# A minibinder against shikimate kinase, one side chain at a time

A phenylalanine projects from a helix of the target, a shikimate kinase from Planctomycetia, amid a patch of alanines and leucines bordered by charged residues. A 66-residue minibinder is modelled against this patch. All structures and outcomes here are computed predictions, and none comes from an assay.

Target sequence: MTGGATARPNVIVLVGYRGTGKSTVGRLLAERLGWRFFDTDDHVEAAAGKSIRDIFATDGELAFRERESEALTELCQRGTCVIATGGGAVLREANRELLKSSGFVVWLTATPETVLARLQSDPTTGARRPNLTAVGGEEEVRALIAFRAPLYRATANCAVATDALSPETLTDAILSARAESQSARAS

Starting binder: MSEEEKFLKKYLKKFPESTRKIYRLLFEKYRSGKKKTPEERELIMSLIELFRYALKQYEKKKKKKK

Backbone model:
């Protein structure tokens, strides 16, 4: 290989609200590519030695967001991996810029109805973060999705709707979109 | 009302009424200084960043028209 230009590491990043299947799809993507898979929330908890819920309770949300940014920086530098991000990762402009410069960013979308149904069936829903189902539950989830959607859109190279598709079909769609993106740049 | 406030007011009208109701409840609570739940804080932070982002895009479009 010539040393005339430095190639960026190949990183696929999944963004989206909780309940869109980022970890499931991310693991399948990594398996299909022969790449490593990372979940930023798992990375934050491992580095802190405690759950995200405990980080919020003992250190506060700002501390969690700082740890989240640190995790993203570290993981994006590892190269050749798939990263599933936490739903709030896009809240910091620096995180959005990092993700856009580091890899192929996919926004996994779902309707609020789909998200609510998936959150209700997920046995880990209440364990990791304070539950959004408290005051006005459904309307609060709808608002949170609505407030974040422009941020996900601004970060992502493409969006893939998850509502009616299997994880396997989603994986195929993402790989096809990435290949098309790579072919367009080469042309 | 500032140009920025006029823009954000118009921007909010893009959302469904149910979402705008949540915004109004959050704004009232933010202004009052009352204690907020973790869920309310998450919504407020998301809204603040959305507004910051939206204003930045608005200012970019203004410069391009000049």
């Amino acid at each position: 290989m010539t040393g005339g230009a430095t190639a960026r590491p190949n990183v696929i990043v999944l963004v989206g609200y909780r309940g869109t299947g980022k970890s499931t799809v991310g693991r399948l993507l990594a398996e299909r590519l022969g790449w490593r898979f990372f979940d930023t929330d798992d990375h934050v908890e491992a580095a802190a030695g405690k759950s995200i819920r405990d980080i919020f309770a003992t250190d506060g949300e700002l501390a969690f967001r700082e740890r989240e940014s640190e995790a993203l920086t570290e993981l994006c530098q590892r190269g050749t991996c798939v990263i599933a991000t936490g739903g709030g990762a896009v809240l910091r402009e620096a995180n959005r810029e990092l993700l856009k410069s580091s890899g192929f960013v996919v926004w996994l979308t779902a309707t609020p109805e789909t998200v609510l149904a998936r959150l209700q069936s997920d046995p880990t829903t209440g364990a990791r973060r304070p539950n959004l189902t408290a005051v006005g539950g459904e309307e609060e989830v709808r608002a949170l999705i609505a407030f974040r959607a422009p941020l996900y859109r601004a970060t992502a190279n493409c969006a893939v709707a998850t509502d009616a598709l299997s994880p396997e079909t989603l994986t195929d769609a993402i790989l096809s979109a990435r290949a098309e993106s790579q072919s367009a740049r080469a042309s | 009302m500032s140009e920025e406030e006029k823009f954000l007011k118009k921007y909010l009208k893009k959302f469904p009424e149910s979402t705008r109701k949540i915004y109004r409840l959050l704004f009232e609570k933010y202004r009052s200084g009352k204690k907020k739940t973790p869920e309310e804080r998450e919504l407020i932070m998301s809204l603040i960043e959305l507004f910051r982002y939206a204003l930045k895009q608005y200012e970019k479009k203004k410069k391009k028209k000049k």

That phenylalanine is the target's Phe147. The binder's third helix runs across it, while the second helix and the preceding loop cover the neighboring target residues Ala143 and Ala146. Each round makes one change to the template, meaning the best design so far, and only an improvement is carried forward.

## The central patch and its charged borders

Round 1 changes binder Leu50 to Phe. The leucine, on the third helix, rests against target Phe147 and Pro150. Carrying this change, the binder is predicted to bind far more weakly than the template. No reliable bound arrangement emerges, so the ring's contacts are unknown. It may be too bulky for the space that leucine fills.

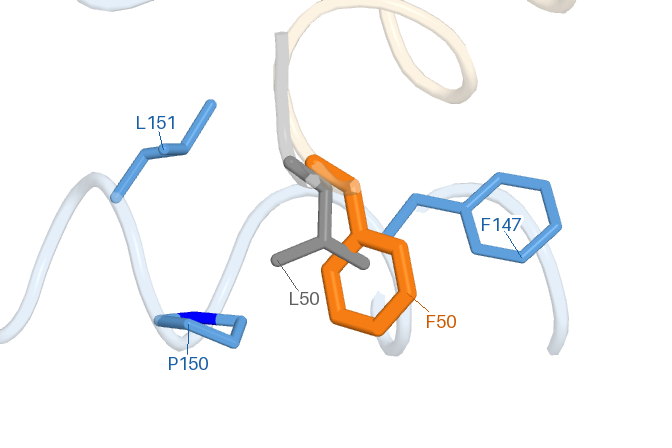
Leu50 to Phe, with the old side chain in gray, the new one in orange, and target Phe147, Pro150 and Leu151 in blue. Here and below, any dashes link polar atoms that lie close in one sampled model; some don't hold up in repeat predictions, and the text doesn't count them.

Round 2 changes binder Lys56 to Tyr. Farther along the third helix, the lysine forms a salt bridge with target Glu93. The change leaves a much weaker predicted binder, which cannot be placed on the target with confidence. Losing the charge pair may matter in this particular template, but there are no contacts to confirm it.

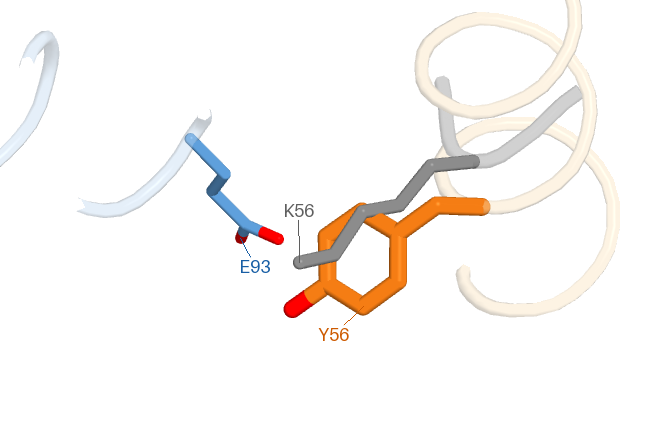
Lys56 to Tyr, beside target Glu93.

Round 3 changes binder Ile22 to Pro. This second-helix isoleucine touches target Glu139 and Ala143. Due to the change, the modelled interaction is undermined. Proline keeps the same partners and binder Lys21 gains a salt bridge to Glu139, but binder Leu43 loses target Glu140. Proline lacks the backbone hydrogen that a helix uses for bonding, so it may distort the helix and shift its neighbors.

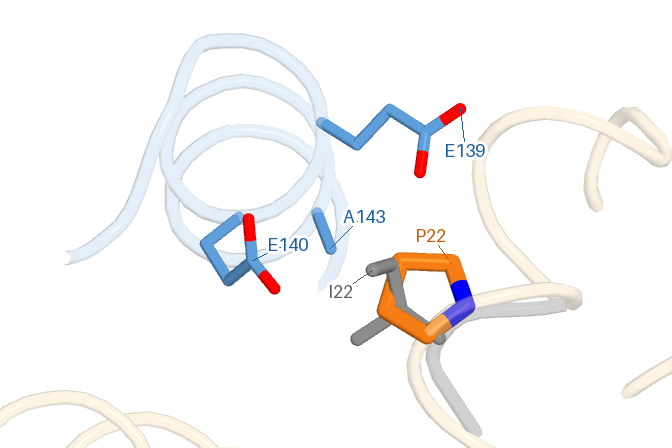
Ile22 to Pro, with target Glu139, Glu140 and Ala143.

Round 4 changes binder Glu49 to Val. The glutamate extends from the third helix along target Leu91 and Leu151 and pairs with Arg96. With valine, the design is expected to be a far weaker binder than the template, and its placement is uncertain. Valine is short and branches right beside the backbone, so it plausibly cannot reach across the leucines, besides offering no charge.

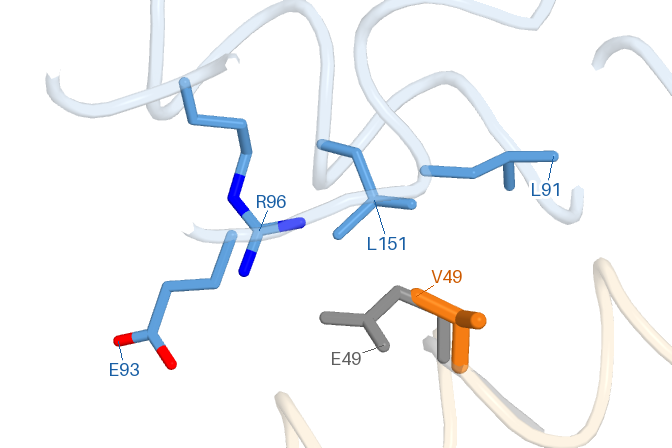
Glu49 to Val, with target Leu91, Glu93, Arg96 and Leu151.

## Along the target helix bearing Phe147

Round 5 changes binder Leu47 to Ile. The leucine sits on the third helix, against target Phe147. The change leaves a stronger predicted binder, which becomes the template. Isoleucine still meets Phe147, while binder Leu43 loses touch with that ring. The isomers differ only in branching, so a better local fit is plausible, though the contacts do not explain the gain.

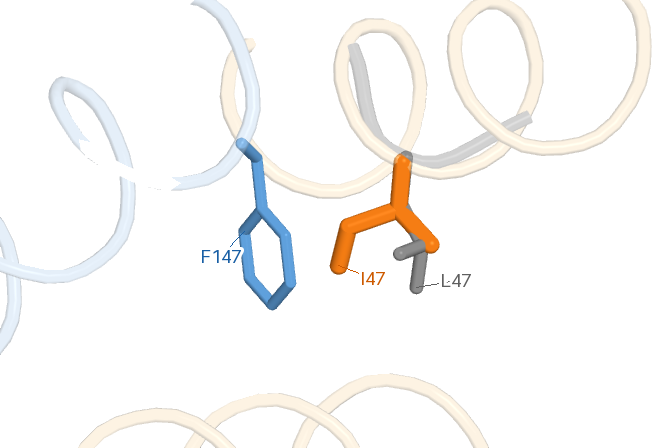
Leu47 to Ile, beside target Phe147.

Round 6 changes binder Thr19 to His. From the second helix, the threonine contacts target Ala143 and Phe147. The change is predicted to undermine the interaction. Histidine keeps Ala143 but trades Phe147 for Arg142, and binder Ile22 comes away from Ala143. Binder Glu49 registers contacts with target Arg96 and Leu151, evidently without compensating. The larger side chain may not fit where threonine tucks in.

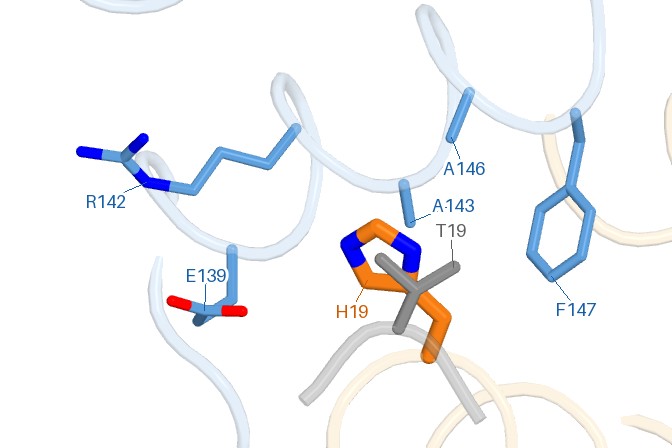
Thr19 to His, with target Arg142, Ala143, Ala146 and Phe147.

Round 7 changes binder Leu43 to Ile. In the template, this third-helix leucine touches target Glu140, Ala143 and Leu144. Carrying isoleucine, the design is predicted to bind more strongly, and the change is kept. Ile43 retains Glu140 and Leu144, gives up Ala143 and restores the contact with Phe147. A broad aromatic ring likely offers more nonpolar surface to bury than alanine's methyl group does.

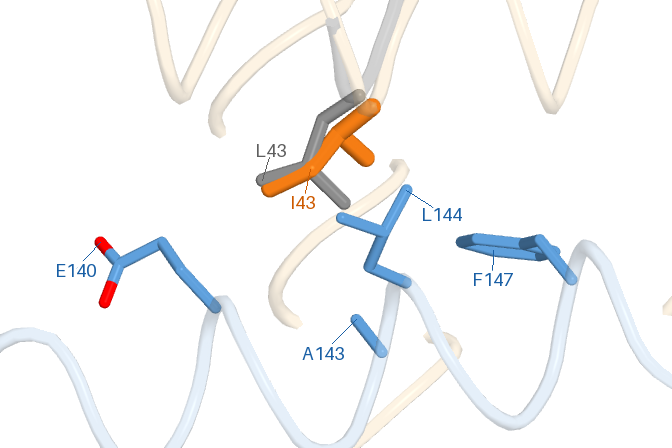
Leu43 to Ile, with target Glu140, Ala143, Leu144 and Phe147.

Round 8 changes binder Glu39 to Met. Near the start of the third helix, the glutamate touches Leu132 in a target loop. The change leaves a binder expected to hold more tightly, and it joins Ile43 and Ile47 in the template. Methionine lies against target Gly136, Glu140 and Leu144, and binder Pro38 picks up target Asn131. The flexible, uncharged chain seems to suit this surface well enough to offset a possible repulsion, as binder Glu40 now sits near Glu140.

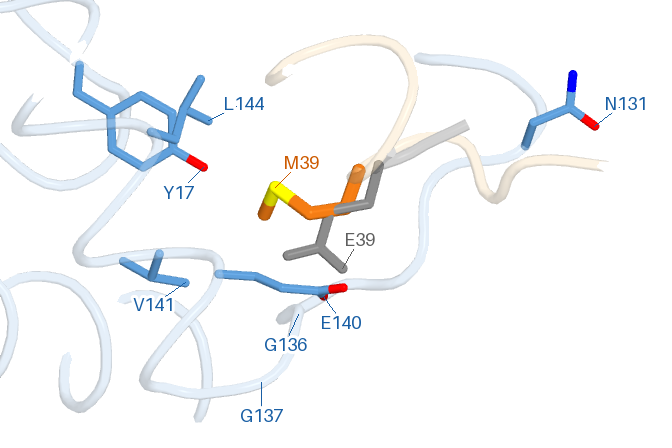
Glu39 to Met, with target residues including Asn131, Gly136, Glu140 and Leu144.

## The flanks at target Arg96 and Glu140

Round 9 changes binder Glu49 to Ile. The glutamate lies over target Leu91 and Leu151 and bridges to Arg96. Due to this change, the computed interaction is severely undermined. Isoleucine touches only Leu91. Like valine, it branches beside the backbone, a shape that seems unable to span this part of the site, however hydrophobic it is.

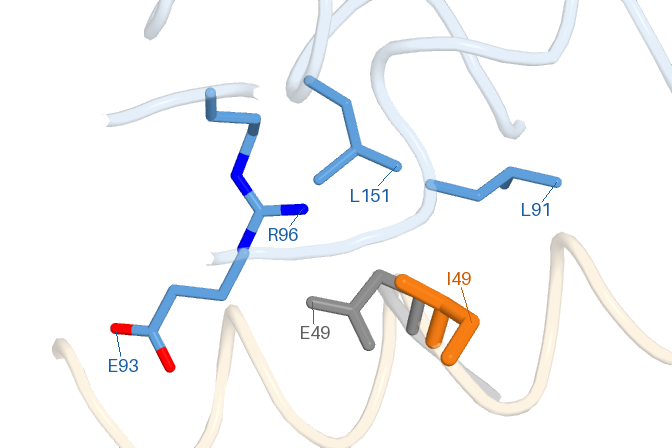
Glu49 to Ile, with target Leu91, Glu93, Arg96 and Leu151.

Round 10 changes binder Met39 to Arg. The methionine covers target Gly136, Glu140 and Leu144. With arginine, the binder is predicted to be weaker than the template. The arginine forms a salt bridge with Glu140 but loses Gly136 and Leu144. A charge pair that competes with water is apparently worth less here than methionine's nonpolar packing.

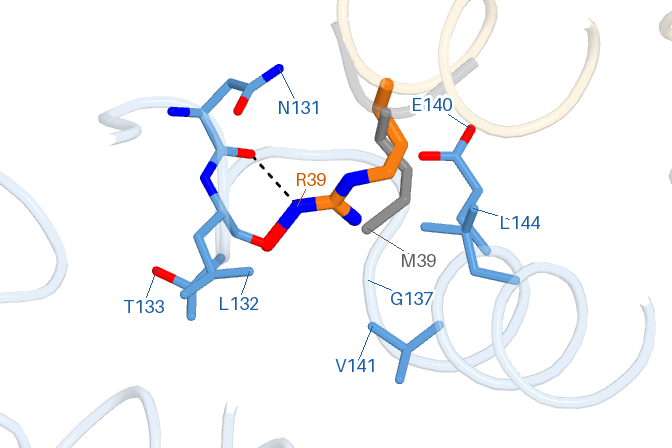
Met39 to Arg, with target residues including Leu132, Glu140, Val141 and Leu144.

Round 11 changes binder Glu49 to Tyr, again replacing the partner of target Leu91, Leu151 and Arg96. The change leaves a roughly equal predicted binder, so the template stands. Tyrosine lies against target Leu91 and Arg92. Binder Leu50 gains target Leu151, binder Glu42 settles against target Arg148, and binder Met39 shifts from target Gly136 to Val141. The Arg96 salt bridge thus appears replaceable when a long side chain and its neighbors supply other contacts.

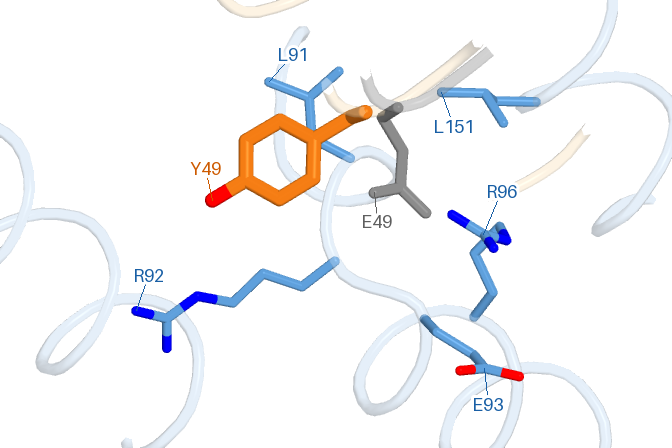
Glu49 to Tyr, with target Leu91, Arg92, Arg96 and Leu151.

## Around Phe147 and out to the periphery

Round 12 changes binder Tyr23 to Ile. This second-helix tyrosine only grazes target Phe147. Due to the change, the predicted interaction is weakened. Isoleucine makes fuller contact with Phe147, yet binder Met39 loses target Leu144. The tyrosine may help hold the binder's helices in position, so that a local gain costs packing elsewhere.

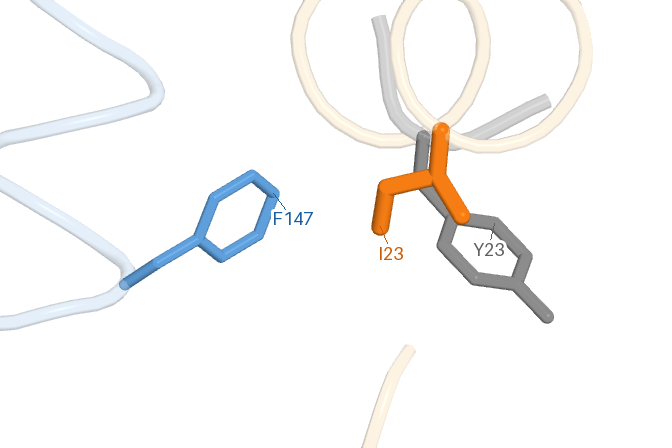
Tyr23 to Ile, beside target Phe147.

Round 13 changes binder Lys10 to Ser. The lysine is on the first helix and has no lasting contact with the target. Carrying serine, the design is expected to bind about as well as the template, which stays in place. Serine is also out of reach of the target, likely explaining the indifference. Binder Pro38 gains target Pro130 and binder Glu42 gains target Asn131, without evident benefit.

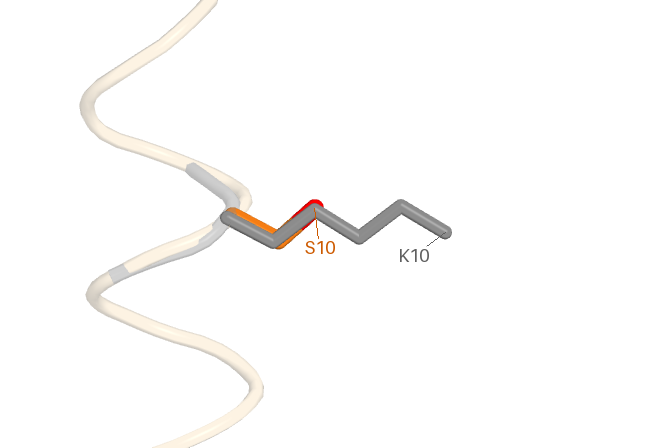
Lys10 to Ser, with no target residue near enough to draw.

Round 14 changes binder Leu50 to Ile. The leucine bears on target Phe147 and Pro150. The change leaves a weaker binder in the prediction. Isoleucine keeps Pro150 but exchanges Phe147 for Leu151. At the start of the helix, binder Pro38 and Met39 lose target Asn131 and Gly136, respectively. Together with the phenylalanine result, this suggests that the position depends on leucine's particular shape.

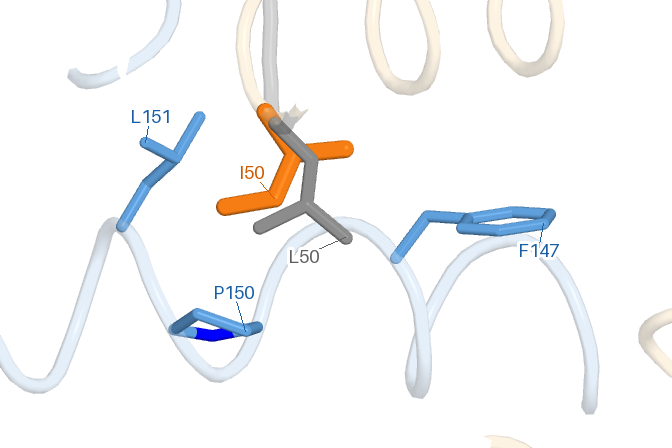
Leu50 to Ile, with target Phe147, Pro150 and Leu151.

Round 15 changes binder Leu25 to Met, at a second-helix position with no consistent target partner. The modelled interaction is essentially undisturbed, and the change is not kept. Methionine finds no regular partner either, although binder Met39 adds target Val141. One helix-friendly nonpolar residue presumably stands in for another.

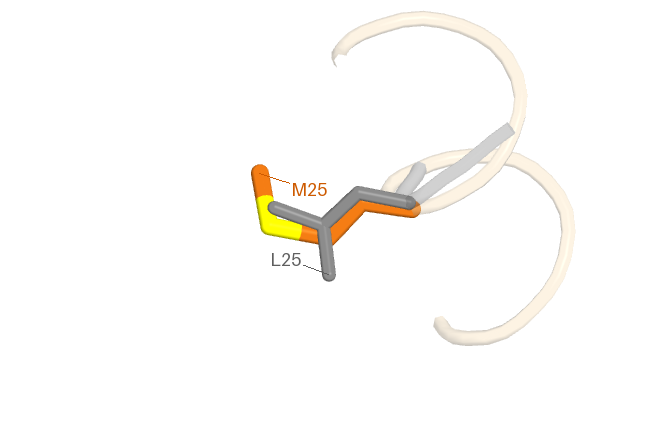
Leu25 to Met, with no target residue close enough to show.

Round 16 changes binder Lys56 to Tyr, this time in the template holding Met39, Ile43 and Ile47. The lysine still pairs with target Glu93. Carrying tyrosine, the binder is predicted to be little different from the template, which keeps its lysine. Tyrosine makes no persistent target contact, and binder Met39 gains target Val141. The same change is very costly in round 2, so better packing elsewhere may have made this outlying salt bridge dispensable.

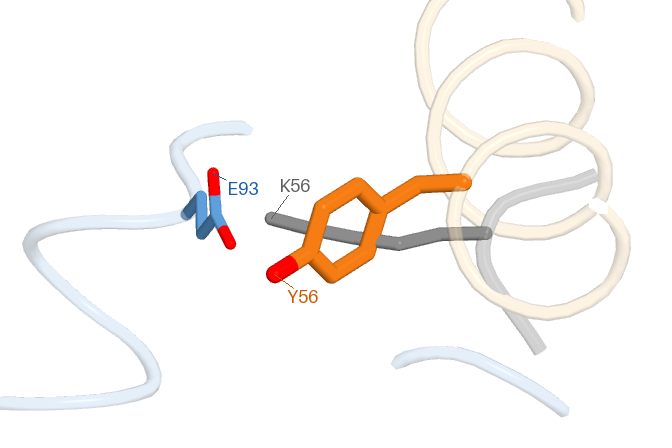
Lys56 to Tyr, next to target Glu93.

Round 17 changes binder Phe15 to Leu. From the loop before the second helix, the phenylalanine covers target Ala146 and Phe147. The change leaves a far weaker predicted binder. Leucine reaches Phe147 but not Ala146, and binder Met39 moves from target Gly136 to Val141. The broad, flat ring likely seals this edge of the patch in a way the smaller leucine cannot.

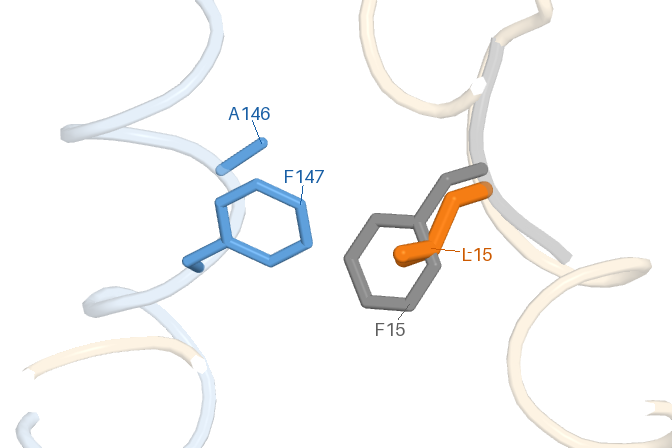
Phe15 to Leu, with target Ala146 and Phe147.

Round 18 changes binder Ile47 to Val. The isoleucine leans on target Phe147. With this change, the computed interaction is largely undisturbed, and the template retains isoleucine. Valine still touches Phe147, now joined by binder Tyr23. Binder Arg41 gains a salt bridge to target Glu61, while binder Met39 loses target Gly136. Valine and isoleucine both branch beside the backbone, which may count for more here than length.

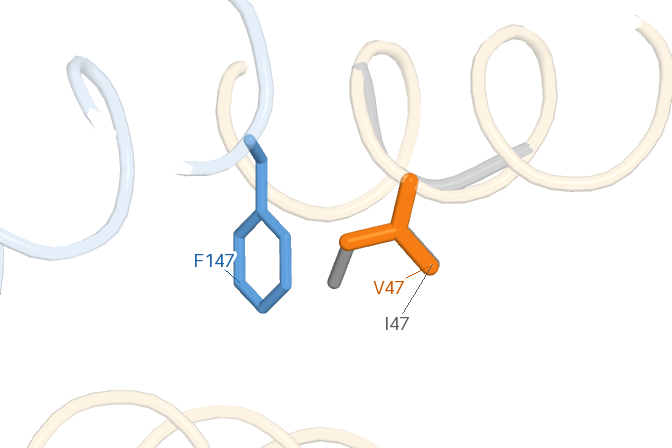
Ile47 to Val, beside target Phe147.

## The whole interface

The best design is the template from round 8, combining Leu47 to Ile, Leu43 to Ile and Glu39 to Met on successive turns of the third helix. It is predicted to bind far better than the starting binder, and its interface is modelled with confidence.

Final binder: MSEEEKFLKKYLKKFPESTRKIYRLLFEKYRSGKKKTPMEREIIMSIIELFRYALKQYEKKKKKKK

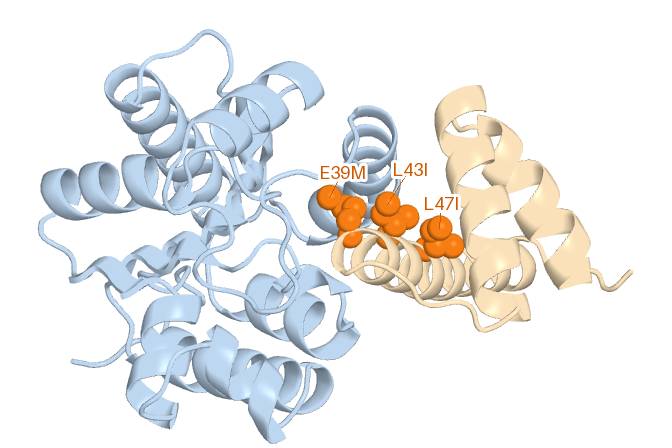
The final complex, with the target in pale blue, the binder in pale orange, and the changed side chains Met39, Ile43 and Ile47 as orange spheres.

The predictions favor a closely fitted, mostly nonpolar collar around target Phe147. On the binder, that means an aromatic ring at position 15, a compact threonine at 19, isoleucine at 43, isoleucine or valine at 47, and leucine at 50. Shape must be judged site by site, since replacing leucine with isoleucine helps at 43 and 47 but hurts at 50. Binder Ile22 and Tyr23 are worth keeping, possibly as structural support.

On the flanks, the predictions favor methionine over either charged residue tried at binder position 39, facing target Glu140 and Leu144. Binder position 49 does best with a far-reaching side chain, either glutamate or tyrosine, while the value of Lys56 depends on the rest of the design. Binder Glu42 and Ser46 make polar contacts with target Arg148, and binder Tyr53 covers target Leu151 and Ala154, but no round tests them. Binder positions 10 and 25 tolerate the changes tried.

The changes to avoid in the binder, by these predictions, are proline at 22, rings at 19 or 50, a smaller side chain at 15, and valine or isoleucine at 49.